Mutating a minibinder against eIF-4F 25 kDa subunit

Target, the eIF-4F 25 kDa subunit from Mamiellales (possibly one domain of it): MGTDFHLFKEGIEPKWEDETCAKGGKWTYYVPKQKDGEELDESWLNLLLCMIGEQFSETTEVCGAVISVRQKQHRIALWTKTASSEPEQVAIGRHLKDILDIPESEKIGYMVHDDAIRLERRAKDRYTV

Starting binder, 78 residues: RVVEVLILRNPELGQLVVIRVYEDERGRRTIDITVTFGGEPVMSLVTTDLDAVREFFRQLDRVVEELEELLRRRRRRQ

Predicted structure:
Amino acid sequence: MGTDFHLFKEGIEPKWEDETCAKGGKWTYYVPKQKDGEELDESWLNLLLCMIGEQFSETTEVCGAVISVRQKQHRIALWTKTASSEPEQVAIGRHLKDILDIPESEKIGYMVHDDAIRLERRAKDRYTV
Amino acid sequence: RVVEVLILRNPELGQLVVIRVYEDERGRRTIDITVTFGGEPVMSLVTTDLDAVREFFRQLDRVVEELEELLRRRRRRQ
């Protein structure tokens, strides 16, 4: 029993088939169990406000964000347009860690949408920060 | 002028939040938020203050929690 909230730019649908997102990917933060409830809500809200305030250095690369509320493990994902643009994606991923207060020692990964579909559970993150 | 439009969705609840960002000629931004559930407008905010936006979303979270609880009670009765 899970709930998702999707915050996307107008005209972009939160699915890999969308023309804008098809060649992109997403940064995913798997939320630790000790960070839940109020901390989770605040982390998501910080990301929302960053998107509204256009505080990412590569704002045109950001498609949207998803929070997935699950019994076992919550996730926050940031979707971007261009998986092949490594410097841009790494810059966005590092900024995401700052927004979500993720320590430098804790890594997050960038999954290319096309890889995830093609390779399923065998897909590997293309970038890690 | 409109700088950006963001759409927040929770389809399971029929929640739609439209966030419009306007910028005047001096670079000042106004944020216009309209919240609908099942097509019915329920909350709105127009502000230049991001702290007000933060509080607005906290209030929205409380509304969502109340709606989710109502839906759980209805399912248990069915």

The site combined a strand with a helical surface. The binder's first strand paired with the target through backbone hydrogen bonds to target His6, Phe8 and Glu10. Binder side chains rested on a hydrophobic patch formed by target Phe5, Leu7, Leu45, Leu48, Leu49, Met51 and Ile52. Around it, binder Arg54 and Arg58 made salt bridges to target Glu42, and binder Arg29 made one to target Glu54.

Every structure and outcome here was computed, and none was measured. Each design was made by mutating the reference, the best binder up to that point, and was compared with it.

1. Bearing Val5→Ile, Ile7→Gln and Arg58→Phe, the binder was predicted to bind less strongly. Binder Val5 and Ile7 had paired with the target strand, and Arg58 had bridged to target Glu42. The mutant could not be placed reliably, so its contacts were unknown. Phenylalanine cannot form that salt bridge, a possible cost, but no single mutation could be blamed. The starting binder remained the reference.

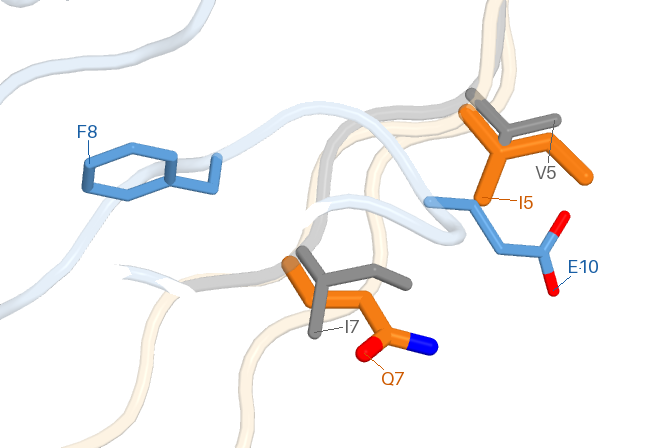
Ile7→Gln and Val5→Ile near target Phe8 and Glu10, with old side chains gray, new ones orange and target residues blue. Dashes in these pictures mark polar contacts in a single prediction; the discussion ignores those that don't recur across predictions.

2. Glu4→Gly: no real change in predicted binding. The glutamate, on the binder's first strand, had lain against target Lys9 but also near the like charge of target Glu54. Glycine kept no steady contact, so lost packing and relieved repulsion may have cancelled. Glu4 stayed.

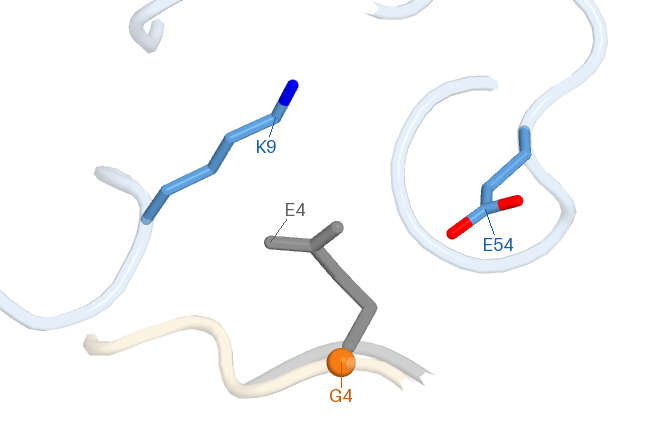
Glu4→Gly, with target Lys9 and Glu54.

3. According to the structural model, Ile31→Tyr increased binding. On the binder's third strand, isoleucine had touched target Ile52, while tyrosine reached Gly53 as well. Glycine has no side chain, which probably left room for a flat ring against the target helix. Binder Leu6 traded target Lys9 and Ile52 for Leu7, and binder Phe57 lost target Leu48. This design became the reference.

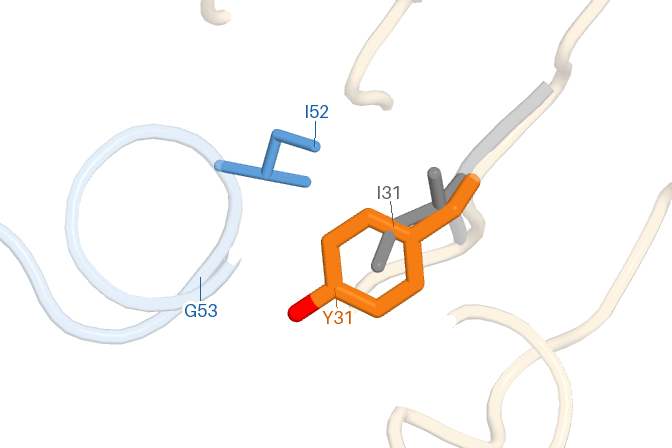
Ile31→Tyr, with target Ile52 and Gly53.

4. Leu6→Trp was expected to strengthen binding. Leucine, on the binder's first strand, had contacted target Leu7 and Met51. Tryptophan kept both and added Phe8, Lys9 and Ile52, suggesting that its large ring better filled the space between the target's strand and helix. Among other shifts, binder Phe57 regained target Leu48 while leaving Ile52. Trp6 was carried forward.

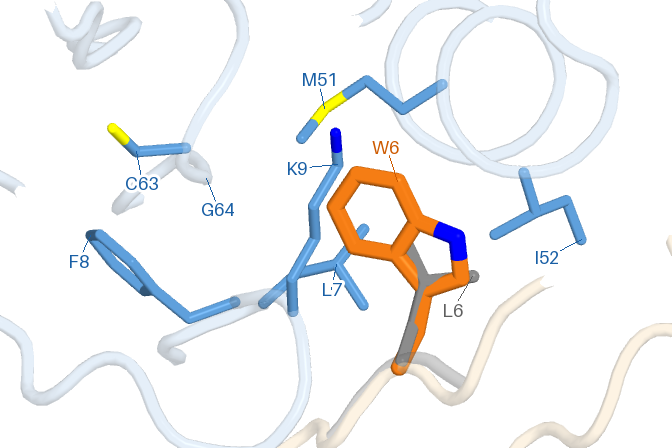
Leu6→Trp, with target Leu7, Phe8, Lys9, Met51, Ile52, Cys63 and Gly64.

5. With Ile7→Val, the binder had about the same predicted affinity. Both residues hydrogen-bonded through their backbone to target Phe8 and leaned on target Glu10. Both are β-branched and suit a strand, and isoleucine's extra carbon apparently added little. The reference kept Ile7.

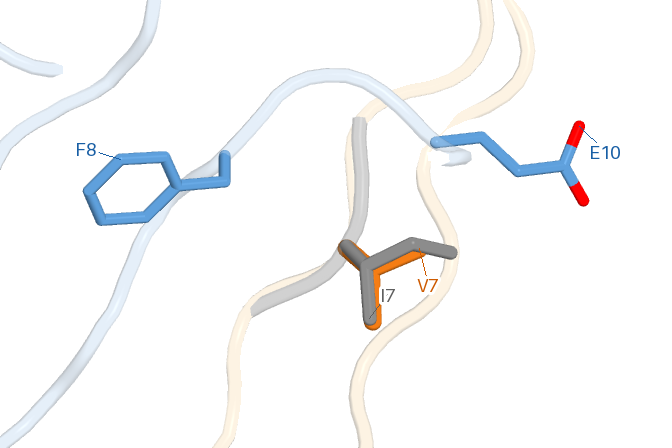
Ile7→Val, with target Phe8 and Glu10.

6. Glu4→Thr with Trp6→Glu: a far worse binder in the prediction. Threonine gave up target Lys9 and only grazed Glu54. Glutamate at binder position 6 still met target Lys9 and Ile52, but lost Leu7, Phe8 and Met51. Since position 4 had tolerated glycine, the likelier cause was exchanging a large ring for a charge on a hydrophobic surface, although that mutation was not tested alone. Both were discarded.

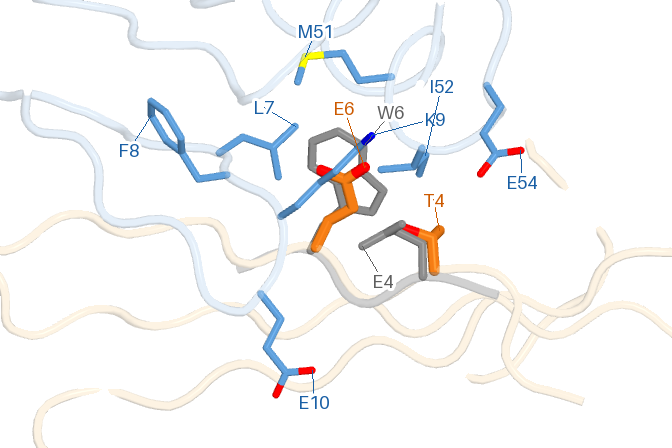
Trp6→Glu and Glu4→Thr, with target Leu7, Phe8, Lys9, Glu10, Met51, Ile52 and Glu54.

7. In the model, Glu4→Asp, Arg9→Glu and Glu12→Arg together decreased binding. Binder Asp4 gained a salt bridge to target Lys9 but sat near target Glu54. Binder Glu9 preserved the backbone bond to target His6, and Arg12, in a binder loop, turned a faint contact with target Thr3 into a hydrogen bond. These mostly favorable contacts did not explain the decline, and none of the mutations was kept.

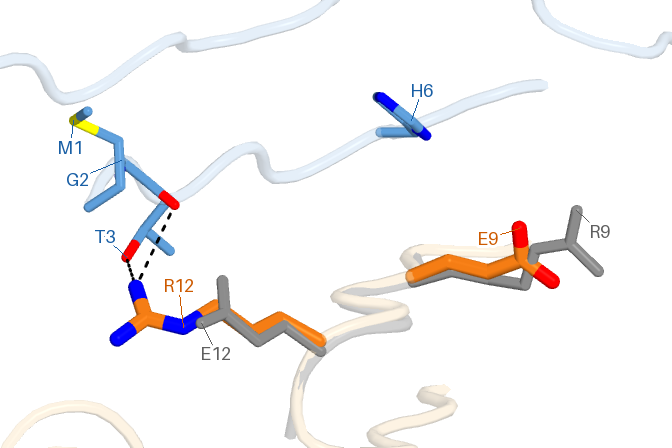
Arg9→Glu and Glu12→Arg, with target Met1, Gly2, Thr3 and His6.

8. Ile7→Gln was expected to leave binding essentially unchanged. Glutamine lost the packing against target Glu10 but held the backbone bond to target Phe8, so this strand position seemed to work mainly through its main chain. That also made Gln7 alone an unlikely cause of the decline in design 1. The reference stood.

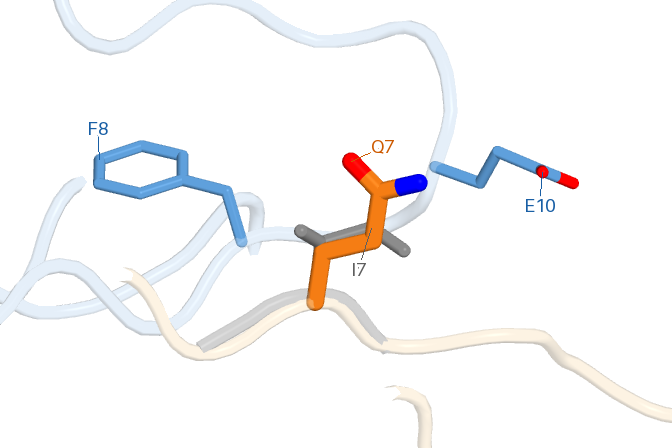
Ile7→Gln, with target Phe8 and Glu10.

9. Carrying Leu8→Val and Phe57→Ile, the binder was predicted to bind less strongly. Binder Leu8 had rested on target Phe5 and Leu7, whereas the shorter valine only brushed His6 and Leu7. In the binder helix, Ile57 still reached target Leu45 and Leu48. Both mutations removed hydrophobic bulk and may have loosened the fit, despite new contacts with target Asp4 and Phe5 elsewhere. Their effects could not be separated, and neither was retained.

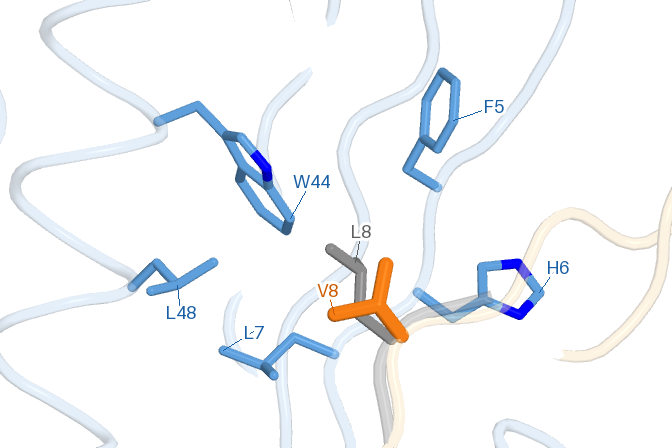
Leu8→Val, with target Phe5, His6, Leu7, Trp44 and Leu48.

10. Pro11→Asn: little change in computed binding. The binder's loop proline had only skimmed target Asp4 and His6. Asparagine hydrogen-bonded to the backbone of target Gly2 and Asp4 and nestled against Thr3. Such bonds near a chain end may merely replace bonds to water, which would explain the lack of gain. Pro11 stayed.

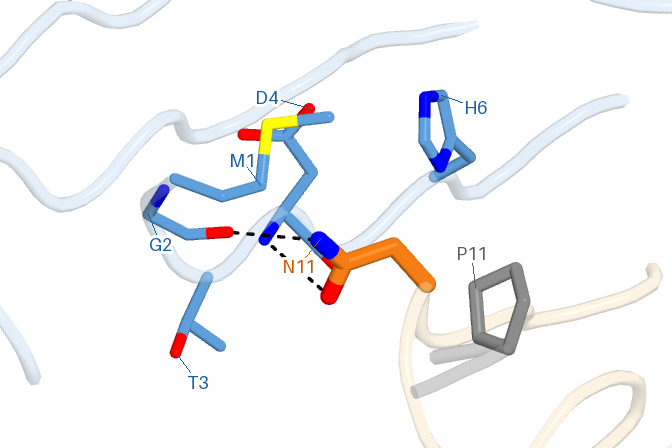
Pro11→Asn, with target Met1, Gly2, Thr3, Asp4 and His6.

11. According to the model, Asn10→Gly left binding largely unaffected. Asparagine, at the end of the binder's first strand, had lain against target Phe5, which glycine scarcely reached. Binder Leu8 also lost that ring, while binder Pro11 picked up target Thr3. The asparagine's packing seemed dispensable, but the reference was unchanged.

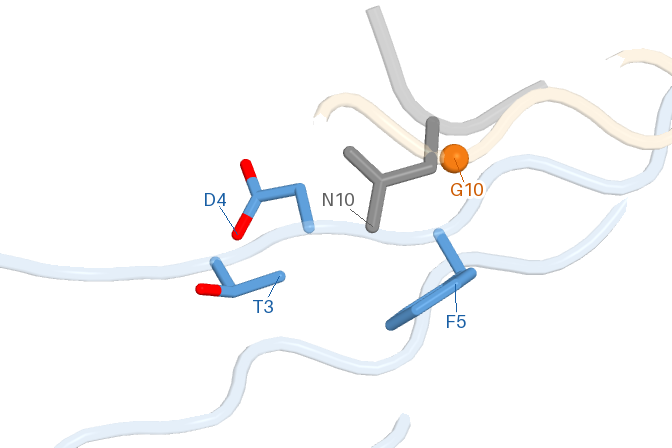
Asn10→Gly, with target Thr3, Asp4 and Phe5.

12. Gln15→Met was predicted to strengthen binding. Glutamine, on the binder's second strand, had made only glancing contact with target Phe5, while methionine settled against it. A flexible, nonpolar side chain plausibly suited the aromatic ring better than an amide did. This design became the reference.

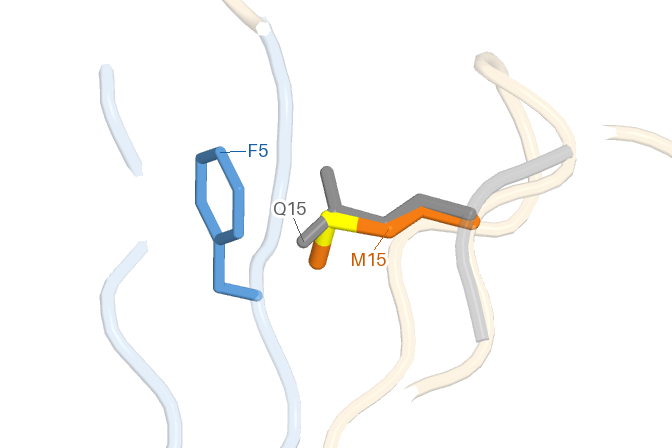
Gln15→Met, with target Phe5.

13. Bearing Ile7→Val and Asp61→Gln, the binder had much the same modelled affinity. Valine again preserved the strand contacts. In the binder helix, Asp61 had faced the like charge of target Asp41, whereas glutamine packed on that residue and hydrogen-bonded to its backbone. The chemistry looked more compatible, yet the pair brought no clear benefit and was not adopted.

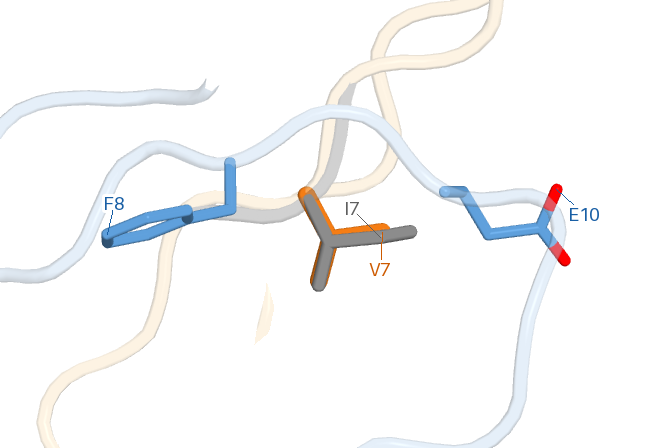
Ile7→Val, with target Phe8 and Glu10.

14. Pro41→Glu, Asp61→Gln and Glu68→Leu: a better binder, as computed. Binder Gln61 again engaged target Asp41. Binder position 41, on the fourth strand, had no steady target contact before or after, and helix position 68 only grazed target Thr3 either way. Elsewhere, binder Asn10 bonded to the backbone of target Asp4, binder Arg72 met target Met1, and binder Leu8 lost target Phe5. Removing two acids from the helix may have helped beside an acidic target surface, but Gln61 had not sufficed in design 13, and no mutation could take sole credit. All three were carried forward.

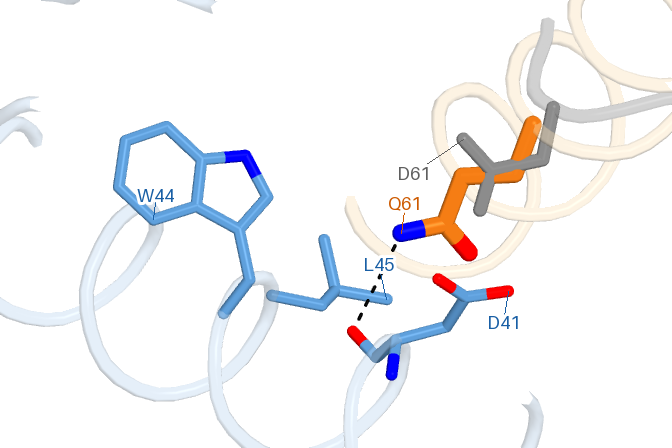
Asp61→Gln, with target Asp41, Trp44 and Leu45.

15. In the structural model, Arg1→Gly with Ile7→Val increased binding. Neither residue at binder position 1 held a steady target contact, Val7 reproduced the contacts of isoleucine, and binder Arg72 lost target Met1. Valine's earlier neutrality hinted at Gly1 or the combination, but the contacts offered no explanation. Both mutations entered the reference.

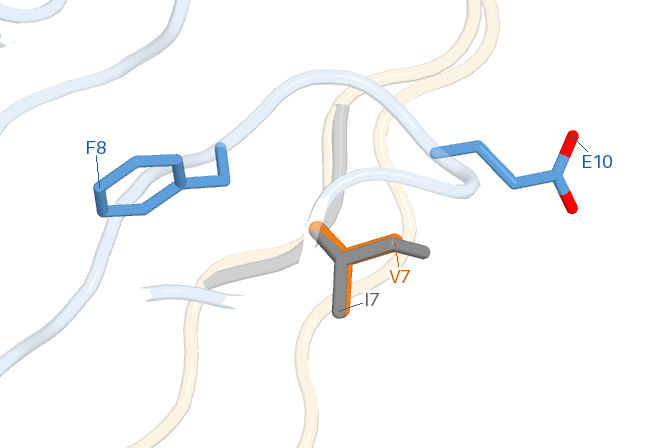
Ile7→Val, with target Phe8 and Glu10.

16. Glu69→Arg was expected to leave binding about the same. Neither side chain at this binder helix position made steady contact with the target, probably why reversing the charge mattered little. Binder Arg72 regained target Met1 without evident benefit, and Glu69 stayed.

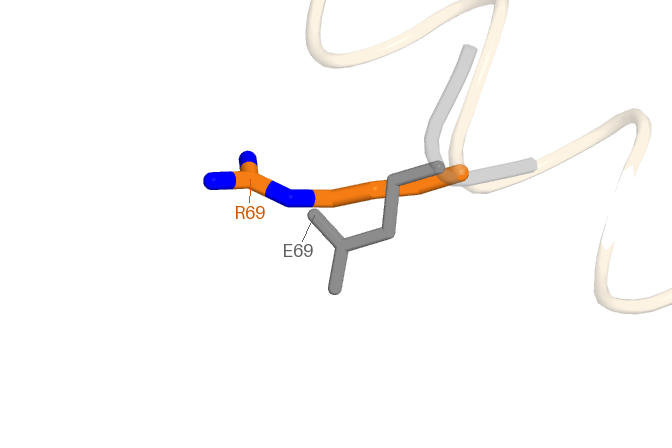
Glu69→Arg, with no target residue close enough to be drawn.

The best binder was design 15, which carried Arg1→Gly, Leu6→Trp, Ile7→Val, Gln15→Met, Ile31→Tyr, Pro41→Glu, Asp61→Gln and Glu68→Leu. It was predicted to bind far better than the starting binder, and its interface was modelled with confidence.

Final sequence: GVVEVWVLRNPELGMLVVIRVYEDERGRRTYDITVTFGGEEVMSLVTTDLDAVREFFRQLQRVVEELLELLRRRRRRQ

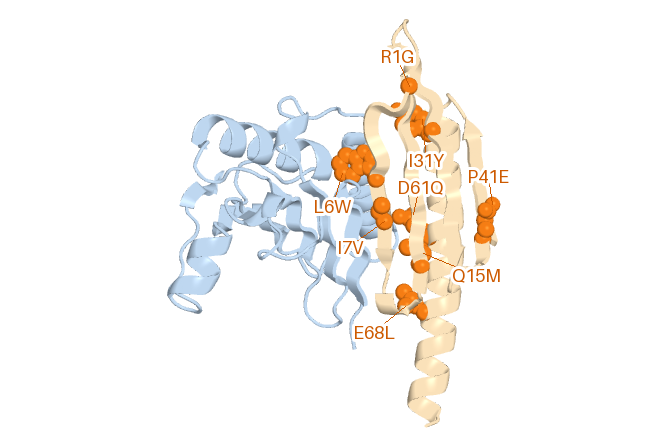
The whole final complex, with the target pale blue, the binder pale orange and side chains that differ from the start as orange spheres.

The predictions favored a binder that paired a strand with the target and covered the neighboring hydrophobic patch. Binder positions 5, 7 and 9 supplied the backbone bonds, with position 7 accepting isoleucine, valine or glutamine. The clearest gains came from tryptophan at binder position 6, between target Leu7 and Ile52, tyrosine at 31 against target Ile52, and methionine at 15 on target Phe5. Binder Leu8 and Phe57 added hydrophobic cover. At the acidic rim, the best design kept Arg54 and Arg58 against target Glu42 and Arg29 against target Glu54, and placed neutral Gln61 beside target Asp41, though the individual worth of these residues was not established.

The predictions argued against a charge at binder position 6, shrinking positions 8 and 57 together, and perhaps giving up Arg58, all on evidence from combined mutations. Extra hydrogen bonds from the binder's loop at positions 11 and 12 brought no predicted gain in the designs tried, whereas fitting aromatic or nonpolar side chains onto the target's hydrophobic surface repeatedly did.